The target is a fungal Arf GTPase activating protein, with this sequence: MSNKELTKQEITDVFKKLKAARRENKACFDCGAKNPTWSSVTFGVYLCLDCSAVHRNMGVHITFESNRSVVLDSWTVDQLRIMKVSGNANAAEWFRAHGTGNYKDAKAKYTSSAGVKYRVRIKRLCVGVS

The starting design is an 80-residue helical minibinder: MSLEELDRRIDRLEDRIRRYVEDSELAEHVEYVFDRMRRSARRYGPEERRNWLRGYISILEDILRSVRRRAERGLRDLFQ

Modelled complex:
């Protein structure tokens, strides 16, 4: 199992690479604010602090896998794989392709059929590649 | 829970976090979080502000857990 926790430097290096590889990861997925330092591991997206707080209030099902600070929290390899296979661009394309790309209400978007299916898809992509 | 009670709980959590944060760069980051979240709360009316602050408390609890865990690892490494 890839539940080994990484050092702070290793985590920093991984996120630098993920953000350098995809410009979309440099802006909050929900509001577009620059340089997000939080994330939703549930959906593999980067969030600003304000939007991370909104995610925390959406209910148990959405916040089951806690939002995490890129800077402050520890990370496992499995959690980083989710961020790699998802990312803001892939999530945006998925929601657009499933008719939810223009949702302004975060709760409606993330609890939709598209949101539920996306959570399953990115987890399968991570586990199936072992 | 009243806005006043939420503010008091937030004050206590922020103070607890400060006690664990020794790195100056980390300290600057947590103070940025504290300031931004308090200012962001002003955008909301009373009912929505209470919900916002509950979300903020949840974030502070996660931050506290992270900085405590980090401090505990540092202590273990020192005695290895």
């Amino acid at each position: 199992m890839s539940n080994k926790e990484l050092t702070k430097q290793e985590i920093t290096d991984v996120f630098k690479k993920l953000k350098a590889a995809r410009r979309e990861n440099k802006a909050c997925f929900d509001c577009g604010a620059k340089n997000p330092t939080w994330s939703s591991v549930t959906f593999g997206v980067y969030l600003c602090l304000d939007c991370s707080a909104v995610h925390r209030n959406m209910g148990v099902h959405i916040t089951f896998e806690s939002n995490r600070s890129v800077v402050l929290d520890s990370w496992t390899v499995d959690q980083l794989r989710i961020m790699k296979v998802s990312g803001n661009a892939n999530a945006a394309e998925w929601f657009r392709a499933h008719g939810t790309g223009n949702y302004k209400d975060a709760k409606a978007k993330y609890t939709s059929s598209a949101g539920v299916k996306y959570r399953v898809r990115i987890k399968r992509l991570c586990v199936g590649v072992s | 829970m009243s806005l006043e009670e939420l503010d008091r709980r937030i004050d206590r959590l922020e103070d607890r976090i400060r006690r664990y944060v020794e790195d100056s760069e980390l300290a600057e980051h947590v103070e940025y979080v504290f300031d931004r979240m308090r200012r962001s709360a002003r955008r909301y009316g009373p009912e929505e502000r209470r919900n916002w602050l509950r979300g903020y408390i949840s974030i502070l609890e996660d931050i506290l857990r992270s900085v405590r865990r980090r401090a505990e690892r540092g202590l273990r490494d020192l005695f290895q």

The site on the target includes a helical stretch from Leu49 to Asn57, offering both nonpolar and polar side chains. With it come Trp38 and Phe64 on strands, the loop and helix residues from Arg68 to Asp73, and the helical Lys8. All structures and binding outcomes described here come from computation, not measurement.

Trial 1 changes the binder's histidine 29 to glutamine, in helix 2, and isoleucine 59 to threonine, in helix 3. Neither old residue has known partners, because the starting design cannot be placed reliably on the target. The pair underperforms in silico and is dropped. The variant's placement is also uncertain, so contacts offer no explanation.

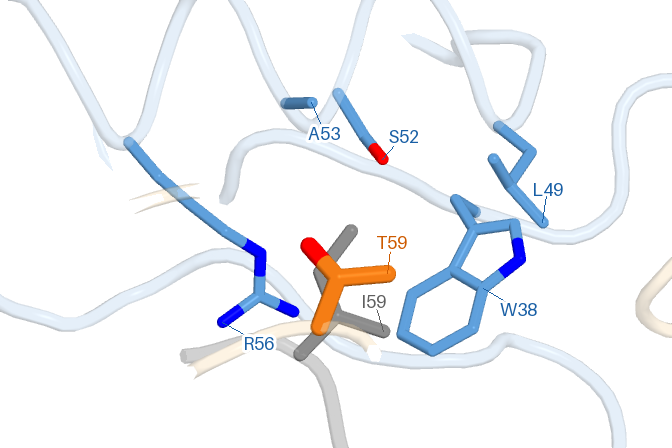
Isoleucine 59 to threonine, with the old side chain in gray, the new one in orange, and target residues including Trp38 and Arg56 in blue. The close-ups each come from a single predicted structure, whose polar contacts are dashed; the text counts only contacts that most of the models share.

Trial 2 takes serine 66 to isoleucine in helix 3, again with no dependable contacts to start from. Predicted binding is essentially unchanged. The added nonpolar bulk does not settle the binder's position, and the starting sequence remains the working design.

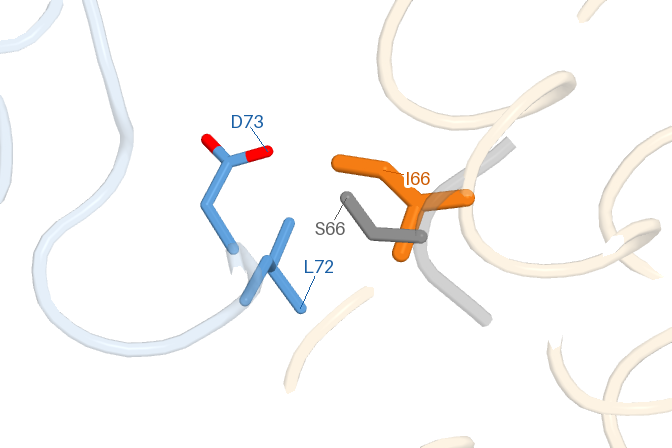
Serine 66 to isoleucine, with the target's Leu72 and Asp73.

Trial 3 combines histidine 29 to glutamine with tyrosine 56 to phenylalanine in helix 3; the partners of both old residues are unknown. The result is a predicted gain, and this becomes the working design. The binder now has a defined position. Gln29 hydrogen-bonds to the backbone of the target's Arg68 and to Ser69, which it also rests against, while Phe56 meets the target's Leu49. An amide suits a polar loop, and a ring without a hydroxyl suits leucine, but neither substitution can be credited alone.

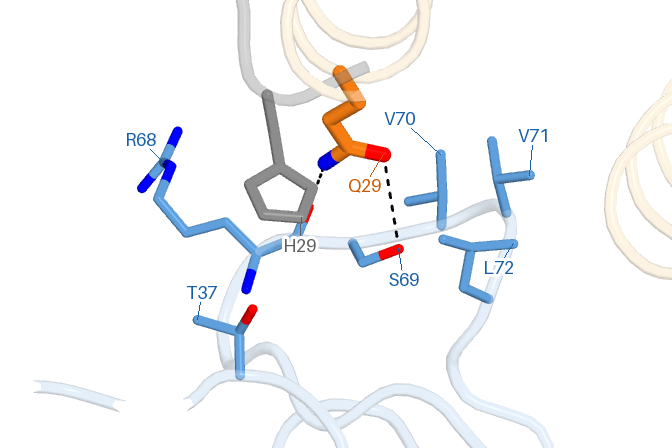
Histidine 29 to glutamine, with the target's residues Arg68 to Leu72.

Trial 4 turns the binder's phenylalanine 56 to asparagine, replacing the ring that lies against the target's Leu49. Predicted binding is sharply reduced, and Phe56 stays. The variant has no reliable placement, probably because a small polar amide cannot cover a leucine as the ring does.

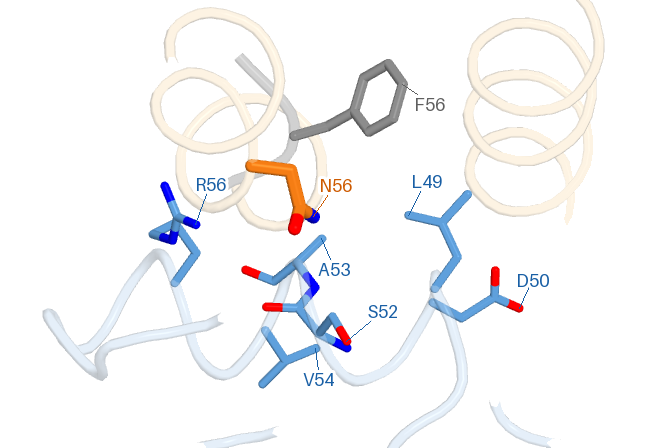
Phenylalanine 56 to asparagine, overlaid on the earlier pose, with the target's Leu49, Asp50 and Ala53.

Trial 5 pairs arginine 36 to tyrosine, in helix 2, with isoleucine 59 to valine. Arg36 touches the target's Leu49 and forms a salt bridge with Asp50, while Ile59 nestles among the target's Trp38, Ser52, Ala53 and Arg56. A large predicted loss follows, and both substitutions are discarded. The binder's position becomes uncertain. The missing charge, the new ring or the shorter side chain at 59 could each contribute.

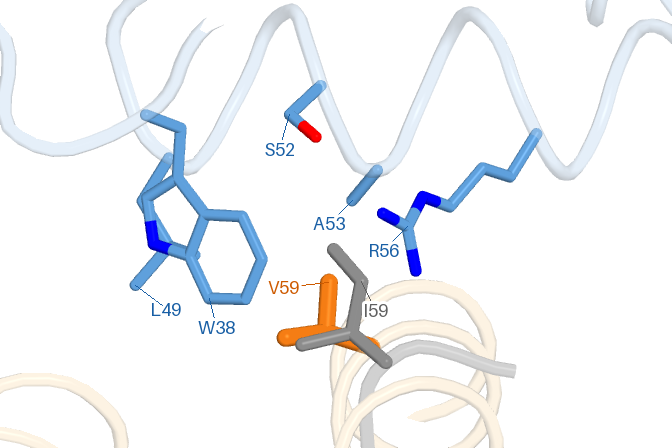
Isoleucine 59 to valine, with the target's Trp38, Ser52, Ala53 and Arg56.

Trial 6 changes isoleucine 59 to aspartate, in that same hollow beside the target's Trp38 and Ala53. The variant underperforms badly in silico and is set aside. No dependable complex emerges. Although the target's Arg56 is nearby, shielding a carboxylate from water against nonpolar surface is likely too costly.

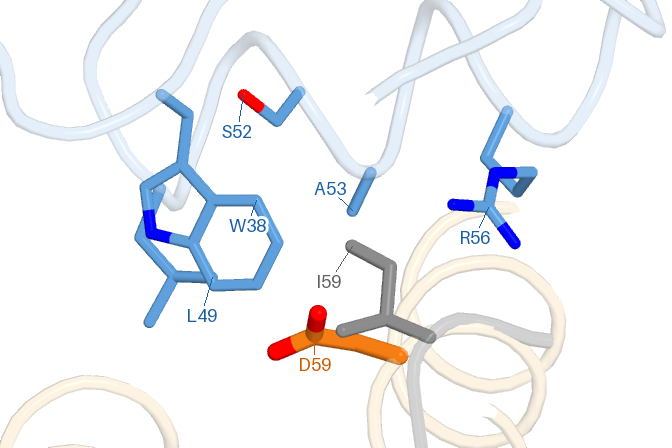
Isoleucine 59 to aspartate, overlaid on the earlier pose, with the target's Trp38, Ala53 and Arg56.

Trial 7 takes asparagine 51 to glutamate in helix 3, where the old side chain only grazes the target's Asn57. Predicted binding is improved, and Glu51 joins the working design. It hydrogen-bonds to Asn57, including a link involving the backbone, although the binder's Gln29 loses its hold on Ser69. The longer side chain, a good hydrogen-bond acceptor, plausibly reaches the target's amide more easily.

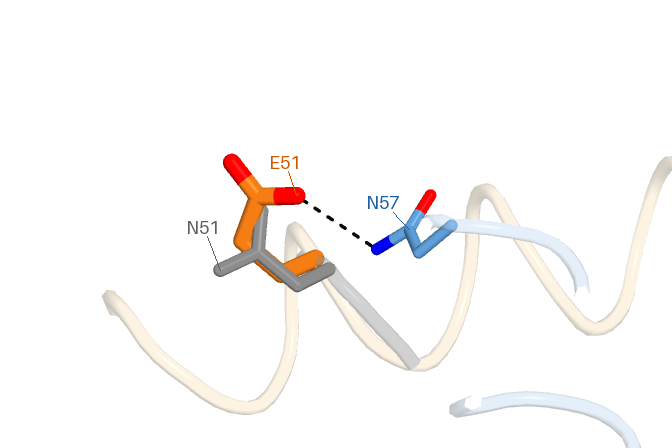
Asparagine 51 to glutamate, with the target's Asn57.

Trial 8 changes glutamate 25 to asparagine, at a helix 2 position with no consistent partner on the target. This brings a large predicted loss, so Glu25 is retained. The binder can no longer be placed with confidence, which the contacts do not explain. Losing a negative charge may matter even without a fixed partner.

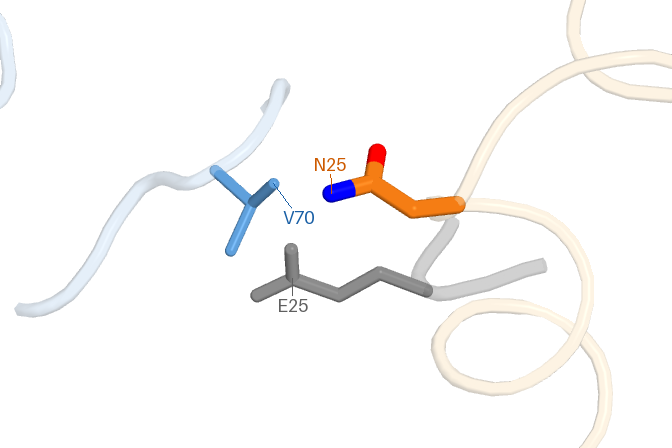
Glutamate 25 to asparagine, overlaid on the earlier pose, with the target's Val70.

Trial 9 substitutes in helix 3, tryptophan 52 to methionine. The tryptophan lies against the target's Asp50 and Ala53 and hydrogen-bonds to the backbone of Asp50. The variant outperforms the working design by a wide margin in silico and replaces it. Met52 keeps only the packing with Asp50, but helix 2 rearranges its contacts: Val33 reaches the target's Trp38, Met37 reaches Leu49 and Gln29 returns to Ser69, while Arg36 gives up its packing with Leu49 and its salt bridge. A slimmer, flexible side chain may let the whole binder seat better, outweighing a lost hydrogen bond.

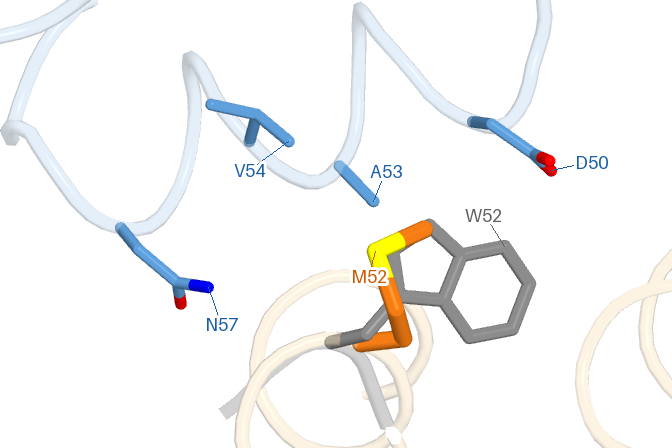
Tryptophan 52 to methionine, with the target's Asp50, Ala53, Val54 and Asn57.

Trial 10 turns tyrosine 32 to glutamate in helix 2, where the ring makes no lasting contact with the target. Predicted binding holds about level, and Tyr32 stays. Glutamate finds no partner either, which probably explains why such different chemistry is tolerated.

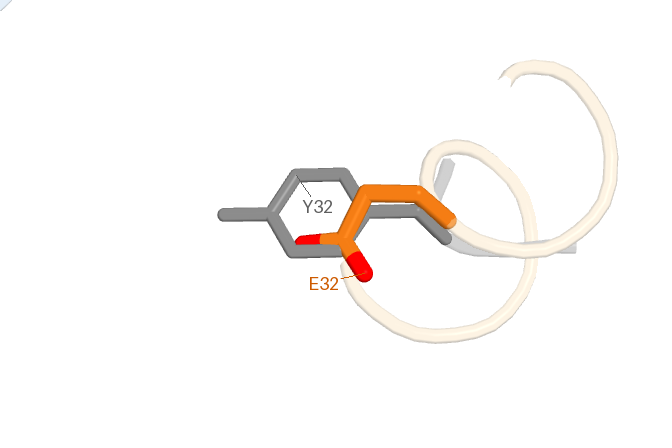
Tyrosine 32 to glutamate, with no target residue near enough to be drawn.

Trial 11 tests isoleucine 59 to threonine on its own, with the isoleucine still surrounded by the target's Trp38, Ser52, Ala53 and Arg56. Predicted binding falls steeply, and the working design stands. The variant lacks a trustworthy position. Threonine keeps the branched shape but is shorter and carries a hydroxyl, so it likely fills this nonpolar space poorly.

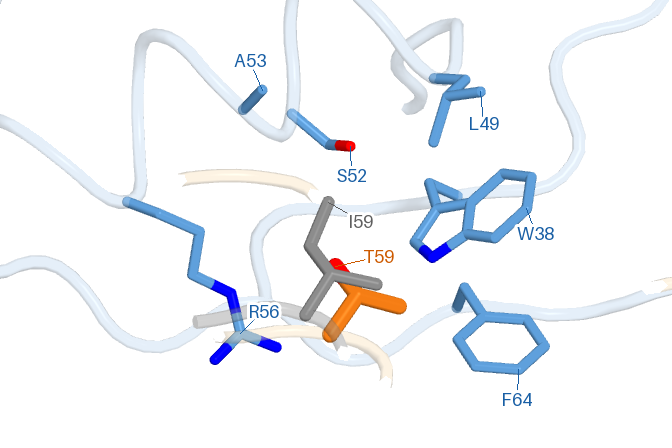
Isoleucine 59 to threonine, overlaid on the earlier pose, with the target's Trp38, Ala53, Arg56 and Phe64.

Trial 12 shortens glutamate 25 to aspartate. In the current working design, Glu25 forms a salt bridge with the target's Lys8. There is no appreciable predicted change, and the substitution is not adopted. Asp25 has no regular partner, and Gln29 slips off Ser69. Read beside the asparagine of trial 8, this suggests that negative charge matters more than the particular salt bridge, though the two were tested in different designs.

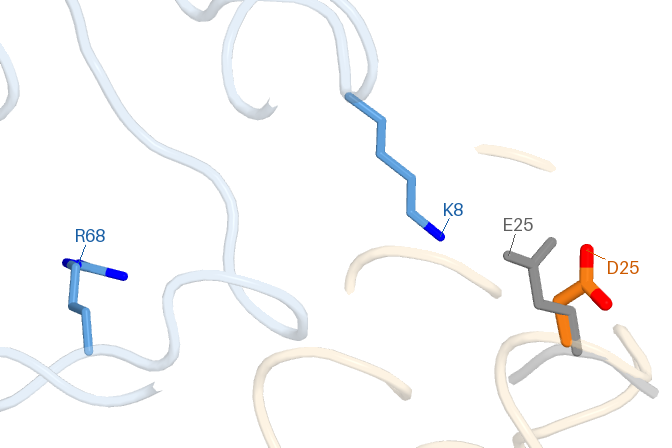
Glutamate 25 to aspartate, with the target's Lys8 and Arg68.

Trial 13 changes serine 40 to histidine in helix 2, where the serine hydrogen-bonds to the target's Asp50. The predicted loss is large, and Ser40 is kept. The complex becomes ill-defined. A small hydroxyl can meet a carboxylate at close quarters, where an imidazole ring probably has too little room.

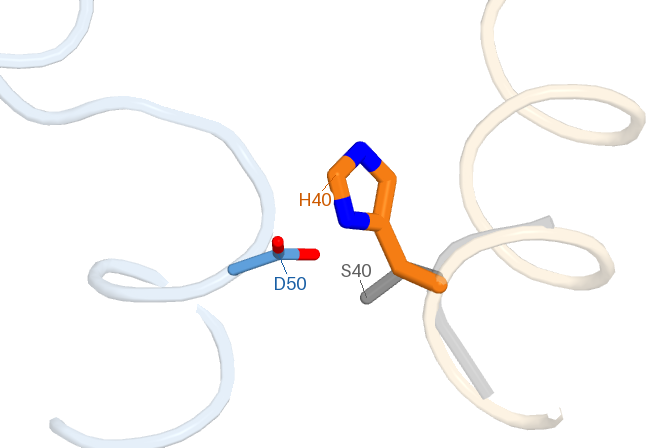
Serine 40 to histidine, with the target's Asp50.

Trial 14 enlarges isoleucine 59 to phenylalanine, within the cluster formed by the target's Trp38, Ser52, Ala53 and Arg56. In silico it falls far short of the working design and is dropped. No reliable placement is found. Being nonpolar is apparently not enough here, as a broad, rigid ring may overfill the space.

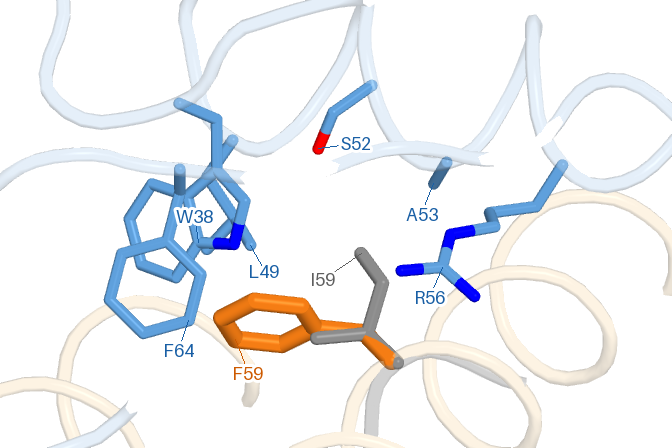
Isoleucine 59 to phenylalanine, overlaid on the earlier pose, with the target's Trp38, Leu49, Arg56 and Phe64.

Trial 15 swaps arginine 69 to lysine in helix 3, where the arginine has no stable contact with the target. Predicted binding is about the same, so Arg69 remains. Lys69 just brushes the target's Glu5. Keeping the charge at a peripheral position presumably disturbs little.

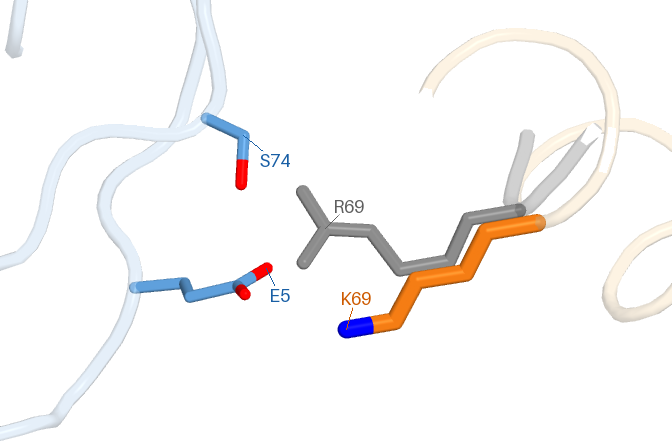
Arginine 69 to lysine, with the target's Glu5 and Ser74.

Trial 16 combines arginine 36 to glutamine with aspartate 62 to serine in helix 3. Arg36 now only skims the target's Leu49, while Asp62 forms a salt bridge with the target's Arg56. Together they give a predicted gain and enter the working design. Gln36 still skims Leu49, and Ser62 hydrogen-bonds to Arg56. The binder's Tyr44 comes to rest against Asp50, while its Arg65 sits near the similarly charged Arg56, normally an unfavorable arrangement. A better overall fit may compensate for the lost salt bridge, but the two substitutions' effects cannot be separated.

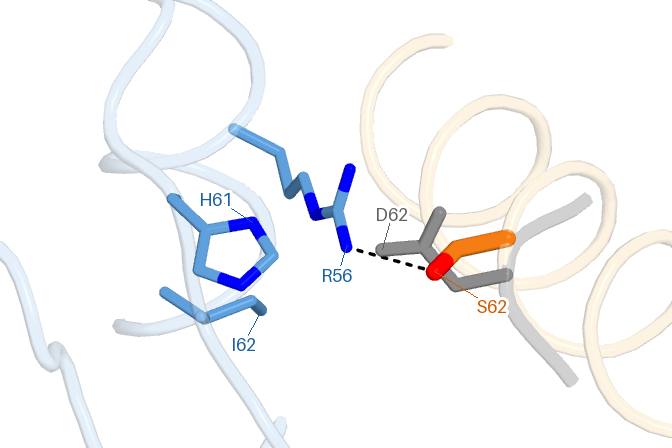
Aspartate 62 to serine, with the target's Arg56, His61 and Ile62.

Trial 17 applies isoleucine 59 to threonine to this updated design, where Ile59 again contacts the target's Trp38, Ser52, Ala53 and Arg56. Predicted binding is reduced, though less severely than in trial 11, and Ile59 stays. Thr59 still touches Trp38 and hydrogen-bonds to Arg56, but leaves Ser52 and Ala53. Elsewhere, the binder's Ile63 reaches Trp38 and its Ser66 hydrogen-bonds to Asp73, while Gln29, Val33 and Tyr44 lose packing contacts. The new interactions apparently cannot make up for a poorly filled hollow.

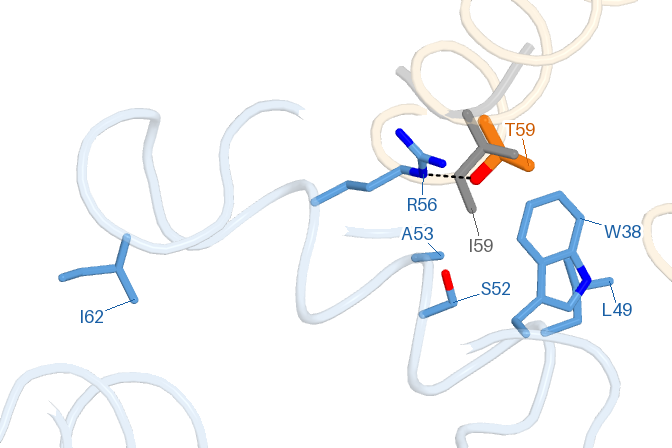
Isoleucine 59 to threonine, with the target's Trp38, Ser52, Ala53 and Arg56.

The best design overall is the one from trial 16: MSLEELDRRIDRLEDRIRRYVEDSELAEQVEYVFDQMRRSARRYGPEERREMLRGFISILESILRSVRRRAERGLRDLFQ

It carries Gln29, Gln36, Glu51, Met52, Phe56 and Ser62. Its predicted binding is far better than that of the starting design, and its modelled interface is well defined.

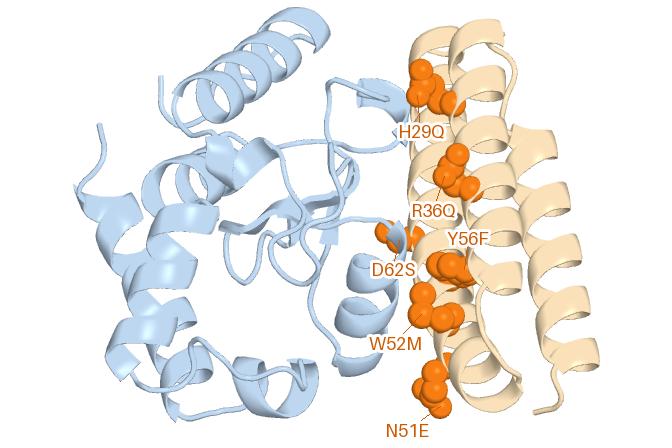
The final complex, with the target in pale blue, the binder in pale orange, and side chains that differ from the start as orange spheres.

The predictions favor a binder that presents helices 2 and 3 with a closely fitted nonpolar center. Position 59 calls for isoleucine among the target's Trp38, Ser52, Ala53 and Arg56. Position 56 favors a nonpolar ring over Leu49 and Ala53, accompanied by Val33 against Trp38 and Phe64 and by Met37 against Leu49. At 52, flexible methionine is preferred to bulky tryptophan.

Around this center, the predictions favor polar side chains of suitable reach. The target's Asp50 takes a small hydroxyl from binder position 40, and in the final model also engages Arg43 and Tyr44. Asn57 suits glutamate at 51, and position 25, near Lys8, appears to want an acidic residue. Gln29 along the target's Arg68 and Ser69, and Ser62 beside Arg56, fit well, though each arrived with another substitution. Positions 32 and 69 tolerate the changes tried, even though Tyr32 does contact the target's Arg68 in the final model.

The changes to avoid, by these predictions, are polar, charged or aromatic replacements at 59, a small polar residue at 56, a bulky ring at 40, and a neutral amide at 25.